Biochemist: A phenylalanine at the end of a helix stands out on our target, an SprT-like domain-containing protein from Alteromonadaceae.

The target sequence is MTDEVHRLIHIAEQFFNCRFPLPDVSFRRSGKNAGTAFLQQNRVNFNPVLLAENKDAFFAEVIAHEVSHLLTWQKFGKVKPHGNEWQAIMREVFNCEPSTTHNFDLSGLKIRTFPYQCGCQTINLSVRRHNKVLKGMQYRCTRCGEMLRFSANH

The starting minibinder is MSLKDAKFTVTVYLDGEEVKLVIPADDSPRGRSARAKTKKGNNVLVFLIKKDGKLKILVIVFDKNGTKIKSKIVDVKSEKITVEV

This is the structural model for those sequences.
């Protein structure tokens, strides 16, 4: 994750032929946002729970989204956060589409879940819990007490 | 002489309008860019960039709704550049 942030900074340095300070990267559970850019601190934070559940979305979009906020601040100061400047950096520097028909707000990103069944209901488990089941963990329905079974056809 | 005071004048022709922008050439993050709005409400953003070892000007045009409608890259051959988008 930190290596990807630094890689994006180096791409921007090559594009603009100037230097940008390397940001600090933190992984604190903070609110409902998957990522947050702290412009004056030159820092980004990523929610470790949402990262663990949504790795593909993070590497496709989230990291570039937050790094672009830092670069926009460095180049233009205070402007509209998702305005023309941010969009230009996303598209031209990082080749990322800033339009979010995919709800780039991480509260709207699909969180991959796996359907499990018991005798009374279907319960969706996270990737982390699903992987633990594949390694031998057993989860029980709190409603009926039966063991949850993966529903591969759901 | 310091290149810190150098600048580029970019004249952009867009839909019968002429817009002039001045780009500071200094190598700080705040330099090497400029913004302007046309009379029709389009927003023009310009960057001085380096591509294939050469200086170039990237021009990006957004409409009044913030949608990118045009872009173009041209070579820098003098301190005065004309771009027709």
């Amino acid at each position: 994750m930190t290596d990807e942030v630094h890689r994006l900074i180096h791409i921007a340095e090559q594009f603009f032929n100037c230097r940008f300070p390397l940001p600090d990267v933190s992984f604190r559970r903070s609110g409902k946002n998957a990522g947050t850019a702290f412009l004056q601190q030159n820092r980004v934070n990523f929610n470790p729970v949402l990262l663990a559940e949504n790795k593909d979305a993070f590497f496709a979009e989230v990291i570039a989204h937050e790094v672009s906020h830092l670069l926009t601040w460095q180049k233009f100061g205070k402007v509209k956060p998702h305005g023309n400047e941010w969009q230009a950096i996303m598209r031209e520097v990082f080749n990322c589409e800033p339009s979010t028909t995919h709800n780039f707000d991480l509260s709207g990103l699909k969180i991959r879940t796996f359907p499990y069944q018991c005798g009374c209901q279907t319960i969706n488990l996270s990737v982390r819990r699903h992987n633990k089941v594949l390694k031998g963990m057993q989860y029980r329905c709190t409603r009926c007490g039966e063991m949850l079974r993966f529903s591969a056809n759901h | 002489m310091s290149l810190k005071d150098a600048k580029f004048t970019v004249t952009v022709y867009l839909d019968g309008e002429e817009v002039k922008l001045v780009i500071p050439a200094d190598d700080s993050p705040r330099g090497r860019s400029a913004r302007a709005k046309t009379k029709k409400g389009n927003n023009v953003l310009v960057f001085l960039i380096k591509k294939d070892g050469k200086l170039k000007i990237l021009v990006i045009v957004f409409d009044k709704n913030g949608t990118k409608i045009k872009s173009k890259i041209v070579d820098v051959k003098s301190e005065k550049i004309t771009v027709e988008v």

Structural biologist: That is target F76, which meets the binder's sheet. Every structure and effect here is computed by a predictive model, with nothing measured. Edits are in the binder, and the partners we name are the target's.

Biochemist: Round one is D26S/N43E/S71R. Of the old residues, only N43 reaches the target, brushing N84. How does predicted affinity compare with the start?

Structural biologist: It outperforms it and becomes the best design so far. E43 hydrogen-bonds to N84 despite the like charge of nearby E85, and R71 takes over a salt bridge to E92 from binder K68. Either could contribute.

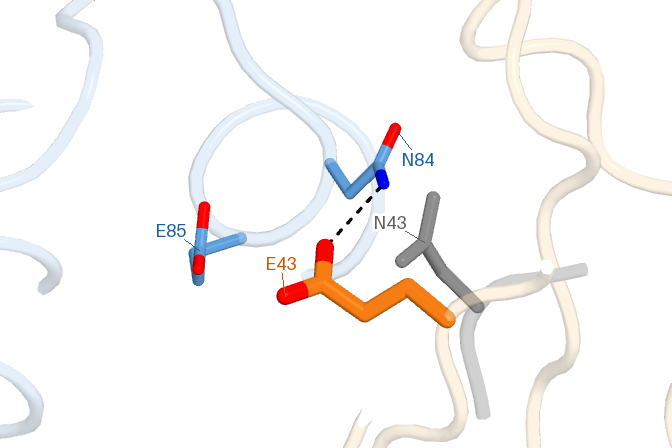
N43E beside target N84 and E85, with the old side chain gray, the new orange and target residues blue. In every panel, a dashed line is a polar contact in that particular model; the text goes by what most predictions agree on, which may be fewer bonds.

Biochemist: In that design, R32 grazes target F16 and N17, K50 bonds backbone to backbone with F15, and L58 rests on E92. True or false: R32L/K50R/L58H weakens binding.

Structural biologist: True, predicted binding is far weaker. H58 hydrogen-bonds to E92, but the F15 bond and binder R71's packing on E92 disappear, perhaps outweighing that gain.

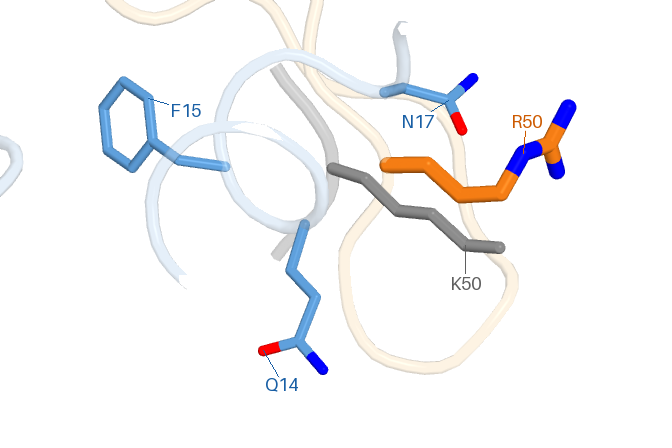
K50R with target Q14, F15 and N17.

Biochemist: Would L58M/I60A/F62I improve the binder? L58 and I60 lie against target E92, I60 also against A88, and F62 against N84.

Structural biologist: Probably not; it looks far worse, with no reliable placement on the target. Shrinking side chains on this strand may remove support for the facing helix.

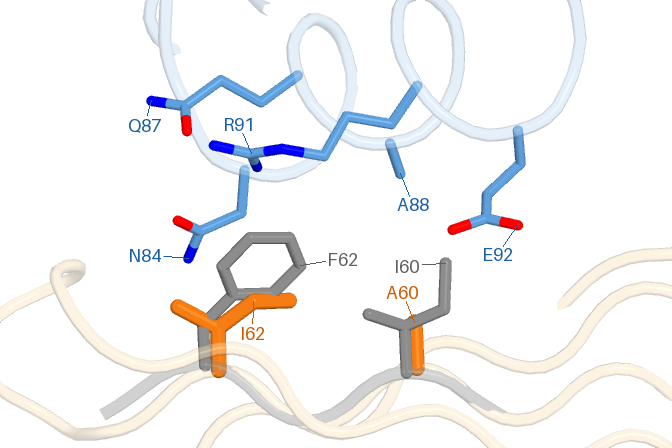
F62I and I60A with target N84, Q87, A88, R91 and E92.

Biochemist: P24 and A25 make no lasting contact, S33 touches target F76, and K68 sits near the similarly charged R91. With P24I/A25N/S33V/K68Q, would binding strengthen?

Structural biologist: Yes, in the prediction, and this becomes the best design so far. V33 nestles against F16, K75 and F76, while Q68 hydrogen-bonds to R91. Added nonpolar contact and relieved repulsion are both plausible reasons.

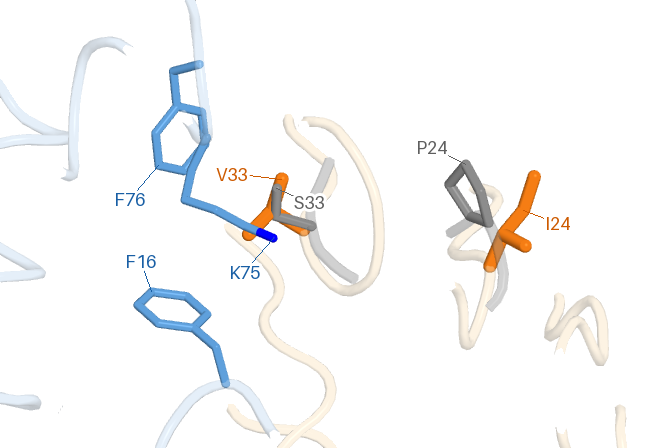
S33V and P24I with target F16, K75 and F76.

Biochemist: Now R30 leans on target F76, R35 pairs with E85, F62 covers N84 and A88, and Q68 bonds to R91. How does R30Y/R35D/F62Q/Q68G compare?

Structural biologist: It falls far short in predicted affinity, without a dependable pose. An aspartate facing E85 would replace attraction with repulsion, though that is only one suspect.

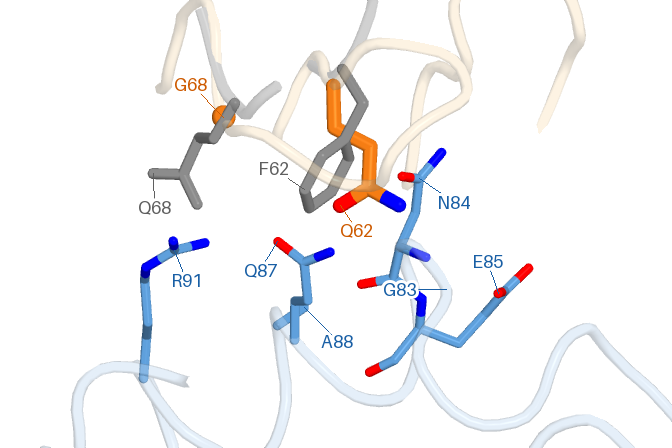
F62Q and Q68G, overlaid on the earlier pose, with target N84, A88 and R91.

Biochemist: F8 lacks steady contact, S28 skims target K75, and R32 bonds to the backbone of F16 and N17. True or false: F8L/S28N/R32N weakens binding.

Structural biologist: False; it is predicted to bind about as well, so we keep the best design so far. N32 retains the F16 bond and adds one to K75, while binder G31 loses its own. The changes may cancel.

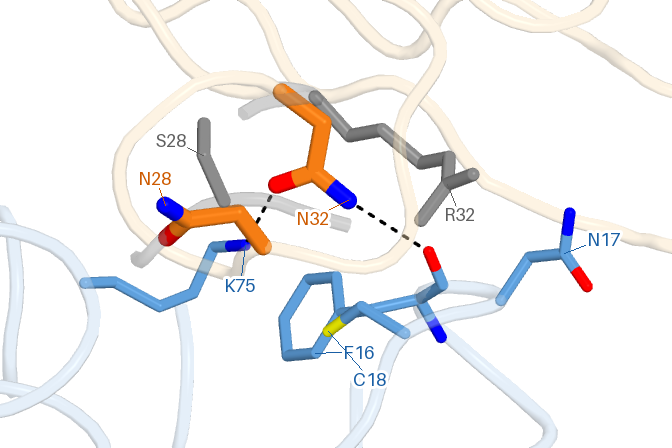
R32N and S28N with target F16, N17, C18 and K75.

Biochemist: Would R35S/F62I/Q68H help? The old residues engage target E85, N84 with A88, and R91, respectively.

Structural biologist: Probably not; it looks much worse. H68 still bonds to R91, but S35 gives up the salt bridge and I62 misses A88. Both may be too short.

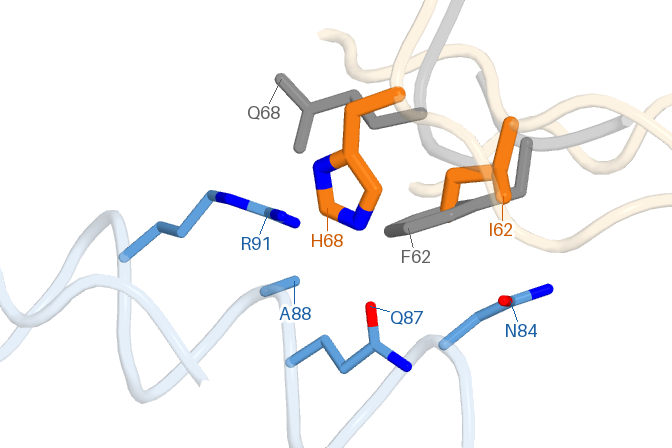
Q68H and F62I with target N84, Q87, A88 and R91.

Biochemist: D27 grazes target N17 and C18, Q68 bonds to R91, and R35 and R71 pair with E85 and E92. Would D27N/R35G/Q68Y/R71V tighten binding?

Structural biologist: No, modelled binding weakens sharply. Y68 packs against R91 and bonds to E92, but probably cannot make up for the lost salt bridges.

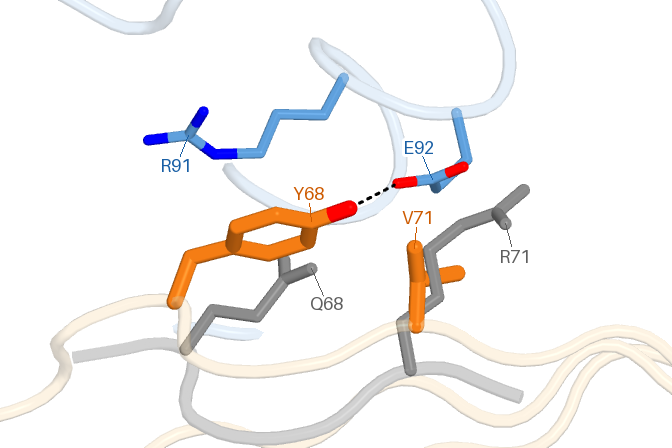
Q68Y and R71V with target R91 and E92.

Biochemist: How does R30L/E43N/L58A compare with the best design so far? R30 contacts target F76, E43 bonds to N84, and L58 contacts E92.

Structural biologist: Its predicted affinity is lower. L30 still meets F76, but N43 loses the hydrogen bond and A58 no longer reaches E92, either of which could explain it.

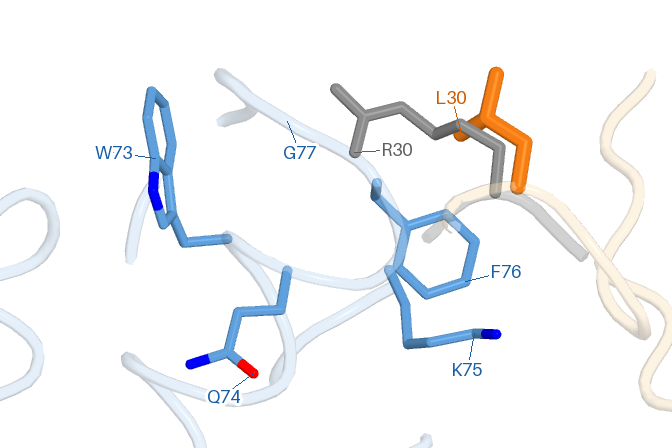
R30L with target Q74, K75 and F76.

Biochemist: True or false: E43V/I49Y/K50D/L58V weakens binding. Besides the contacts of E43 with target N84 and L58 with E92, I49 rests on F15 and K50 brushes that region.

Structural biologist: True, by a wide predicted margin, and no trustworthy complex emerges. Valine cannot supply the side-chain bond to N84, and tyrosine might crowd F15.

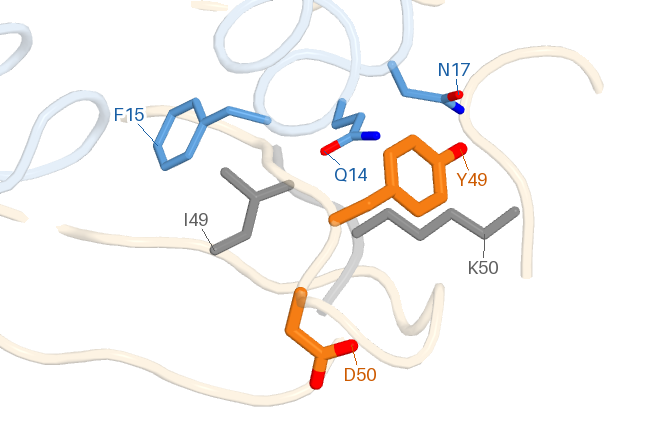
I49Y and K50D, overlaid on the earlier pose, with target Q14, F15 and N17.

Biochemist: Would R30L/K50L/R71A be an improvement? R30 touches target F76, K50 skims F15, and R71 pairs with E92.

Structural biologist: Probably not; it looks worse. L30 keeps F76 and L50 makes a backbone bond to F15, but A71 scarcely reaches E92. The missing salt bridge is a likely cost.

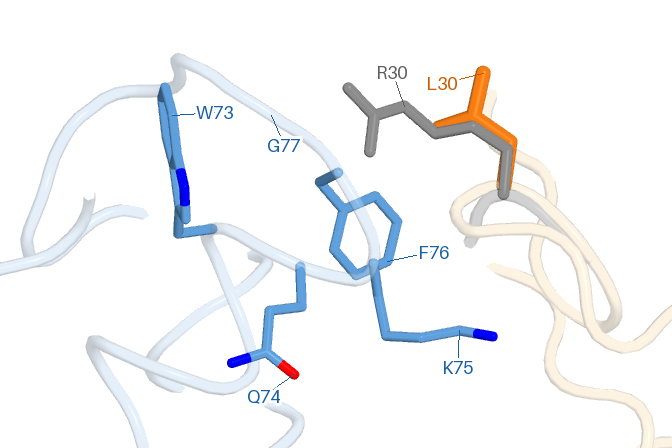
R30L with target W73, K75 and F76.

Biochemist: R32 holds the target's F16 and N17 backbone, L45 and F62 flank N84, and R71 pairs with E92. Would R32K/L45F/F62V/R71P strengthen binding?

Structural biologist: No, it is expected to weaken greatly. K32 preserves the backbone bonds and F45 adds F76, but V62 and binder F47 lose A88. Proline removes the salt bridge and may distort its strand.

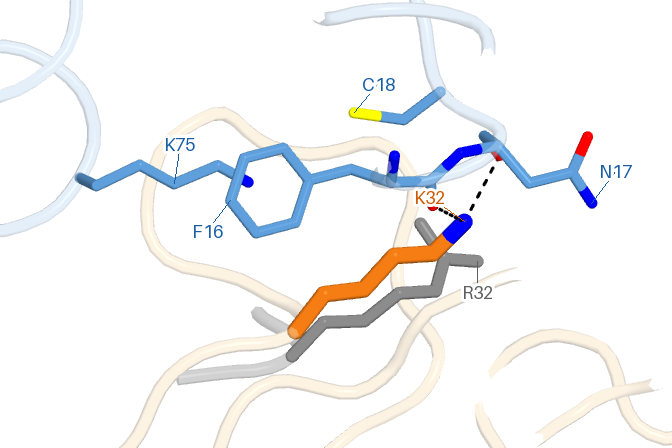
R32K with target F16, N17, C18 and K75.

Biochemist: How does F47Y/L58F/I60P/Q68D compare? F47 sits among target F16, F76 and A88, L58 and I60 touch E92, and Q68 bonds to R91.

Structural biologist: It falls far behind in the prediction and finds no convincing pose. Proline may disrupt the sheet, and tyrosine could push a hydroxyl into a nonpolar patch.

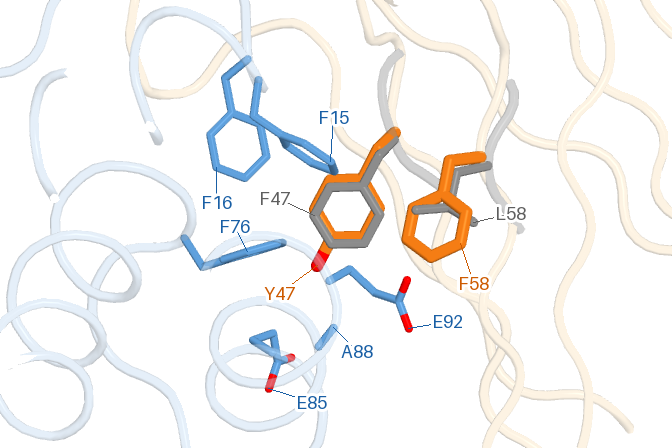
F47Y and L58F with target F15, F16, F76, A88 and E92.

Biochemist: True or false: R30L/E43A/L58F/I60L weakens binding. R30 meets target F76, E43 bonds to N84, and L58 and I60 meet E92.

Structural biologist: True, predicted binding drops steeply. L30 keeps F76, F58 adds F15 and L60 adds A88, yet A43 loses the N84 bond and binder R32 its F16 bond. Extra packing seemingly cannot compensate.

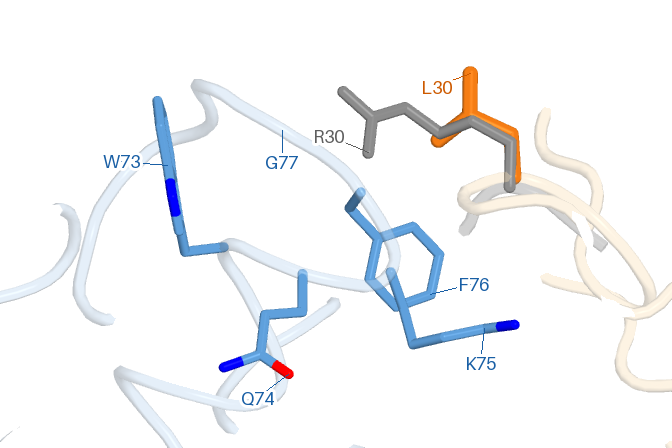
R30L with target Q74, F76 and G77.

Biochemist: Would P29A/L45M/F47Y/F62D improve things? P29's backbone bonds to target K75, while the others pack across F16, F76, N84, E85 and A88.

Structural biologist: Probably not; it looks far worse, and its placement is uncertain. Exchanging F62's ring for a charge beside A88 could be costly, though the edits cannot be separated.

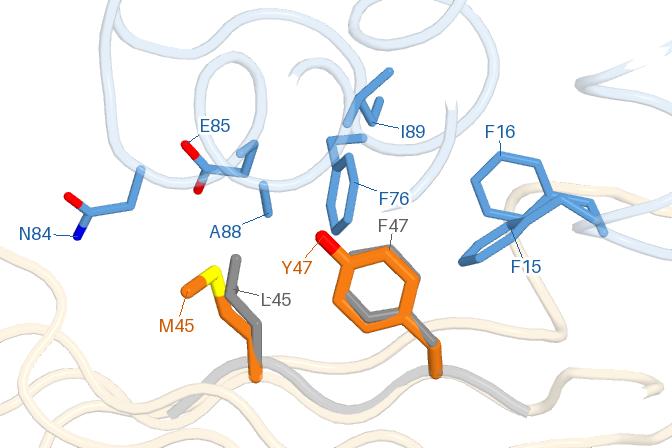
F47Y and L45M, overlaid on the earlier pose, with target F16, F76, N84, E85 and A88.

Biochemist: I49 rests on target F15, G66 brushes N84 and Q87, and R71 pairs with E92. Would I49N/G66L/R71H bind more strongly?

Structural biologist: No, it is predicted to bind less well. L66 gains K80 and a backbone bond to Q87, but polar N49 may suit F15 poorly, and H71 trades the salt bridge for a hydrogen bond.

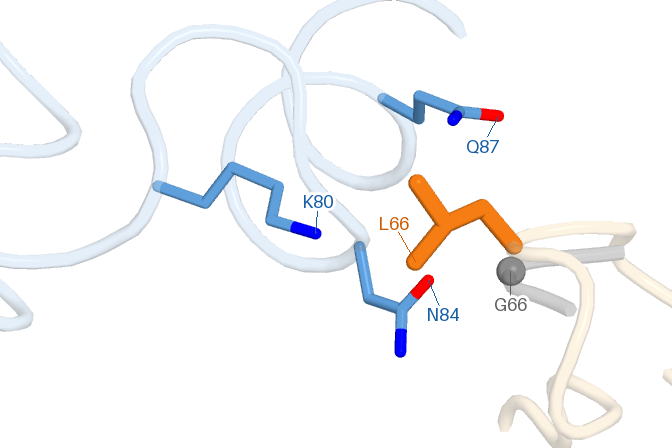
G66L with target K80, N84 and Q87.

Biochemist: How does R30K/E43Q/K50S/L58F compare? The old residues meet target F76, N84, F15 (lightly) and E92, respectively.

Structural biologist: It falls short in predicted affinity. Q43 bonds to N84 and E85 and F58 adds F15, but K30 leaves F76 and binder Q68 releases R91. Those losses may dominate.

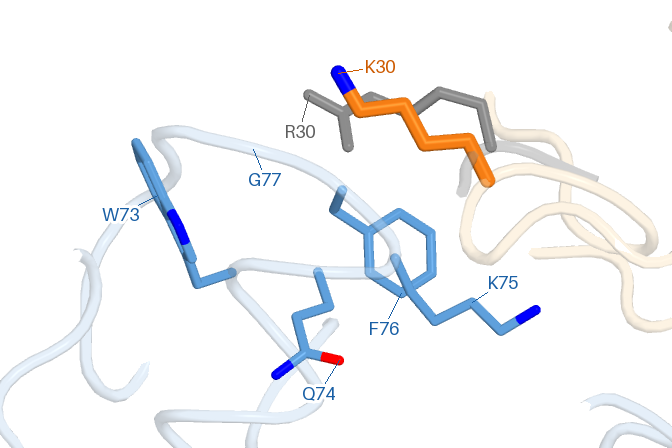
R30K with target Q74, K75 and F76.

Biochemist: Which design comes out best overall?

Structural biologist: The round four design, carrying D26S/N43E/S71R and P24I/A25N/S33V/K68Q. It is predicted to bind far better than the start, with a confidently modelled interface.

Its sequence is MSLKDAKFTVTVYLDGEEVKLVIINSDSPRGRVARAKTKKGNEVLVFLIKKDGKLKILVIVFDKNGTQIKRKIVDVKSEKITVEV

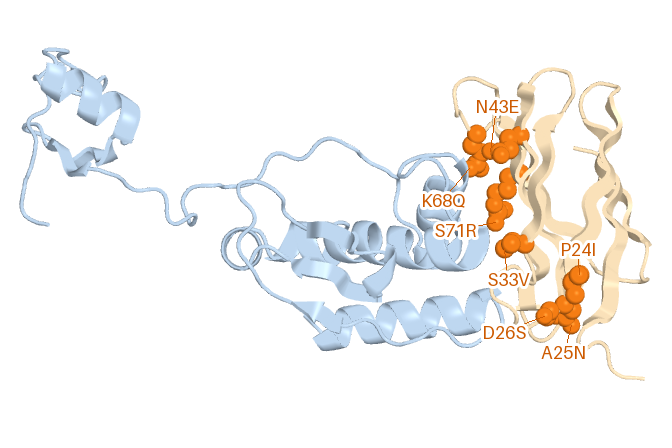
The final complex, with the target pale blue, the binder pale orange and side chains changed from the start as orange spheres.

Biochemist: What does this target want from a binder?

Structural biologist: The predictions favor nonpolar V33, F47 and I49 against the target's F15, F16 and F76 patch, with binder L45, L58, I60 and F62 along the helix from N84 to E92. They favor arginines at binder 35 and 71 for target E85 and E92, and hydrogen-bonding E43 and Q68 for N84 and R91. The binder loop from 29 to 32 grips the K75 and F16 regions, with R30 on F76 and asparagine apparently tolerated at 32.

They disfavor losing those salt bridges, shrinking F62, resizing L58, and putting proline or extra polarity into the sheet's packing face. Since edits always come in groups, each preference remains an inference.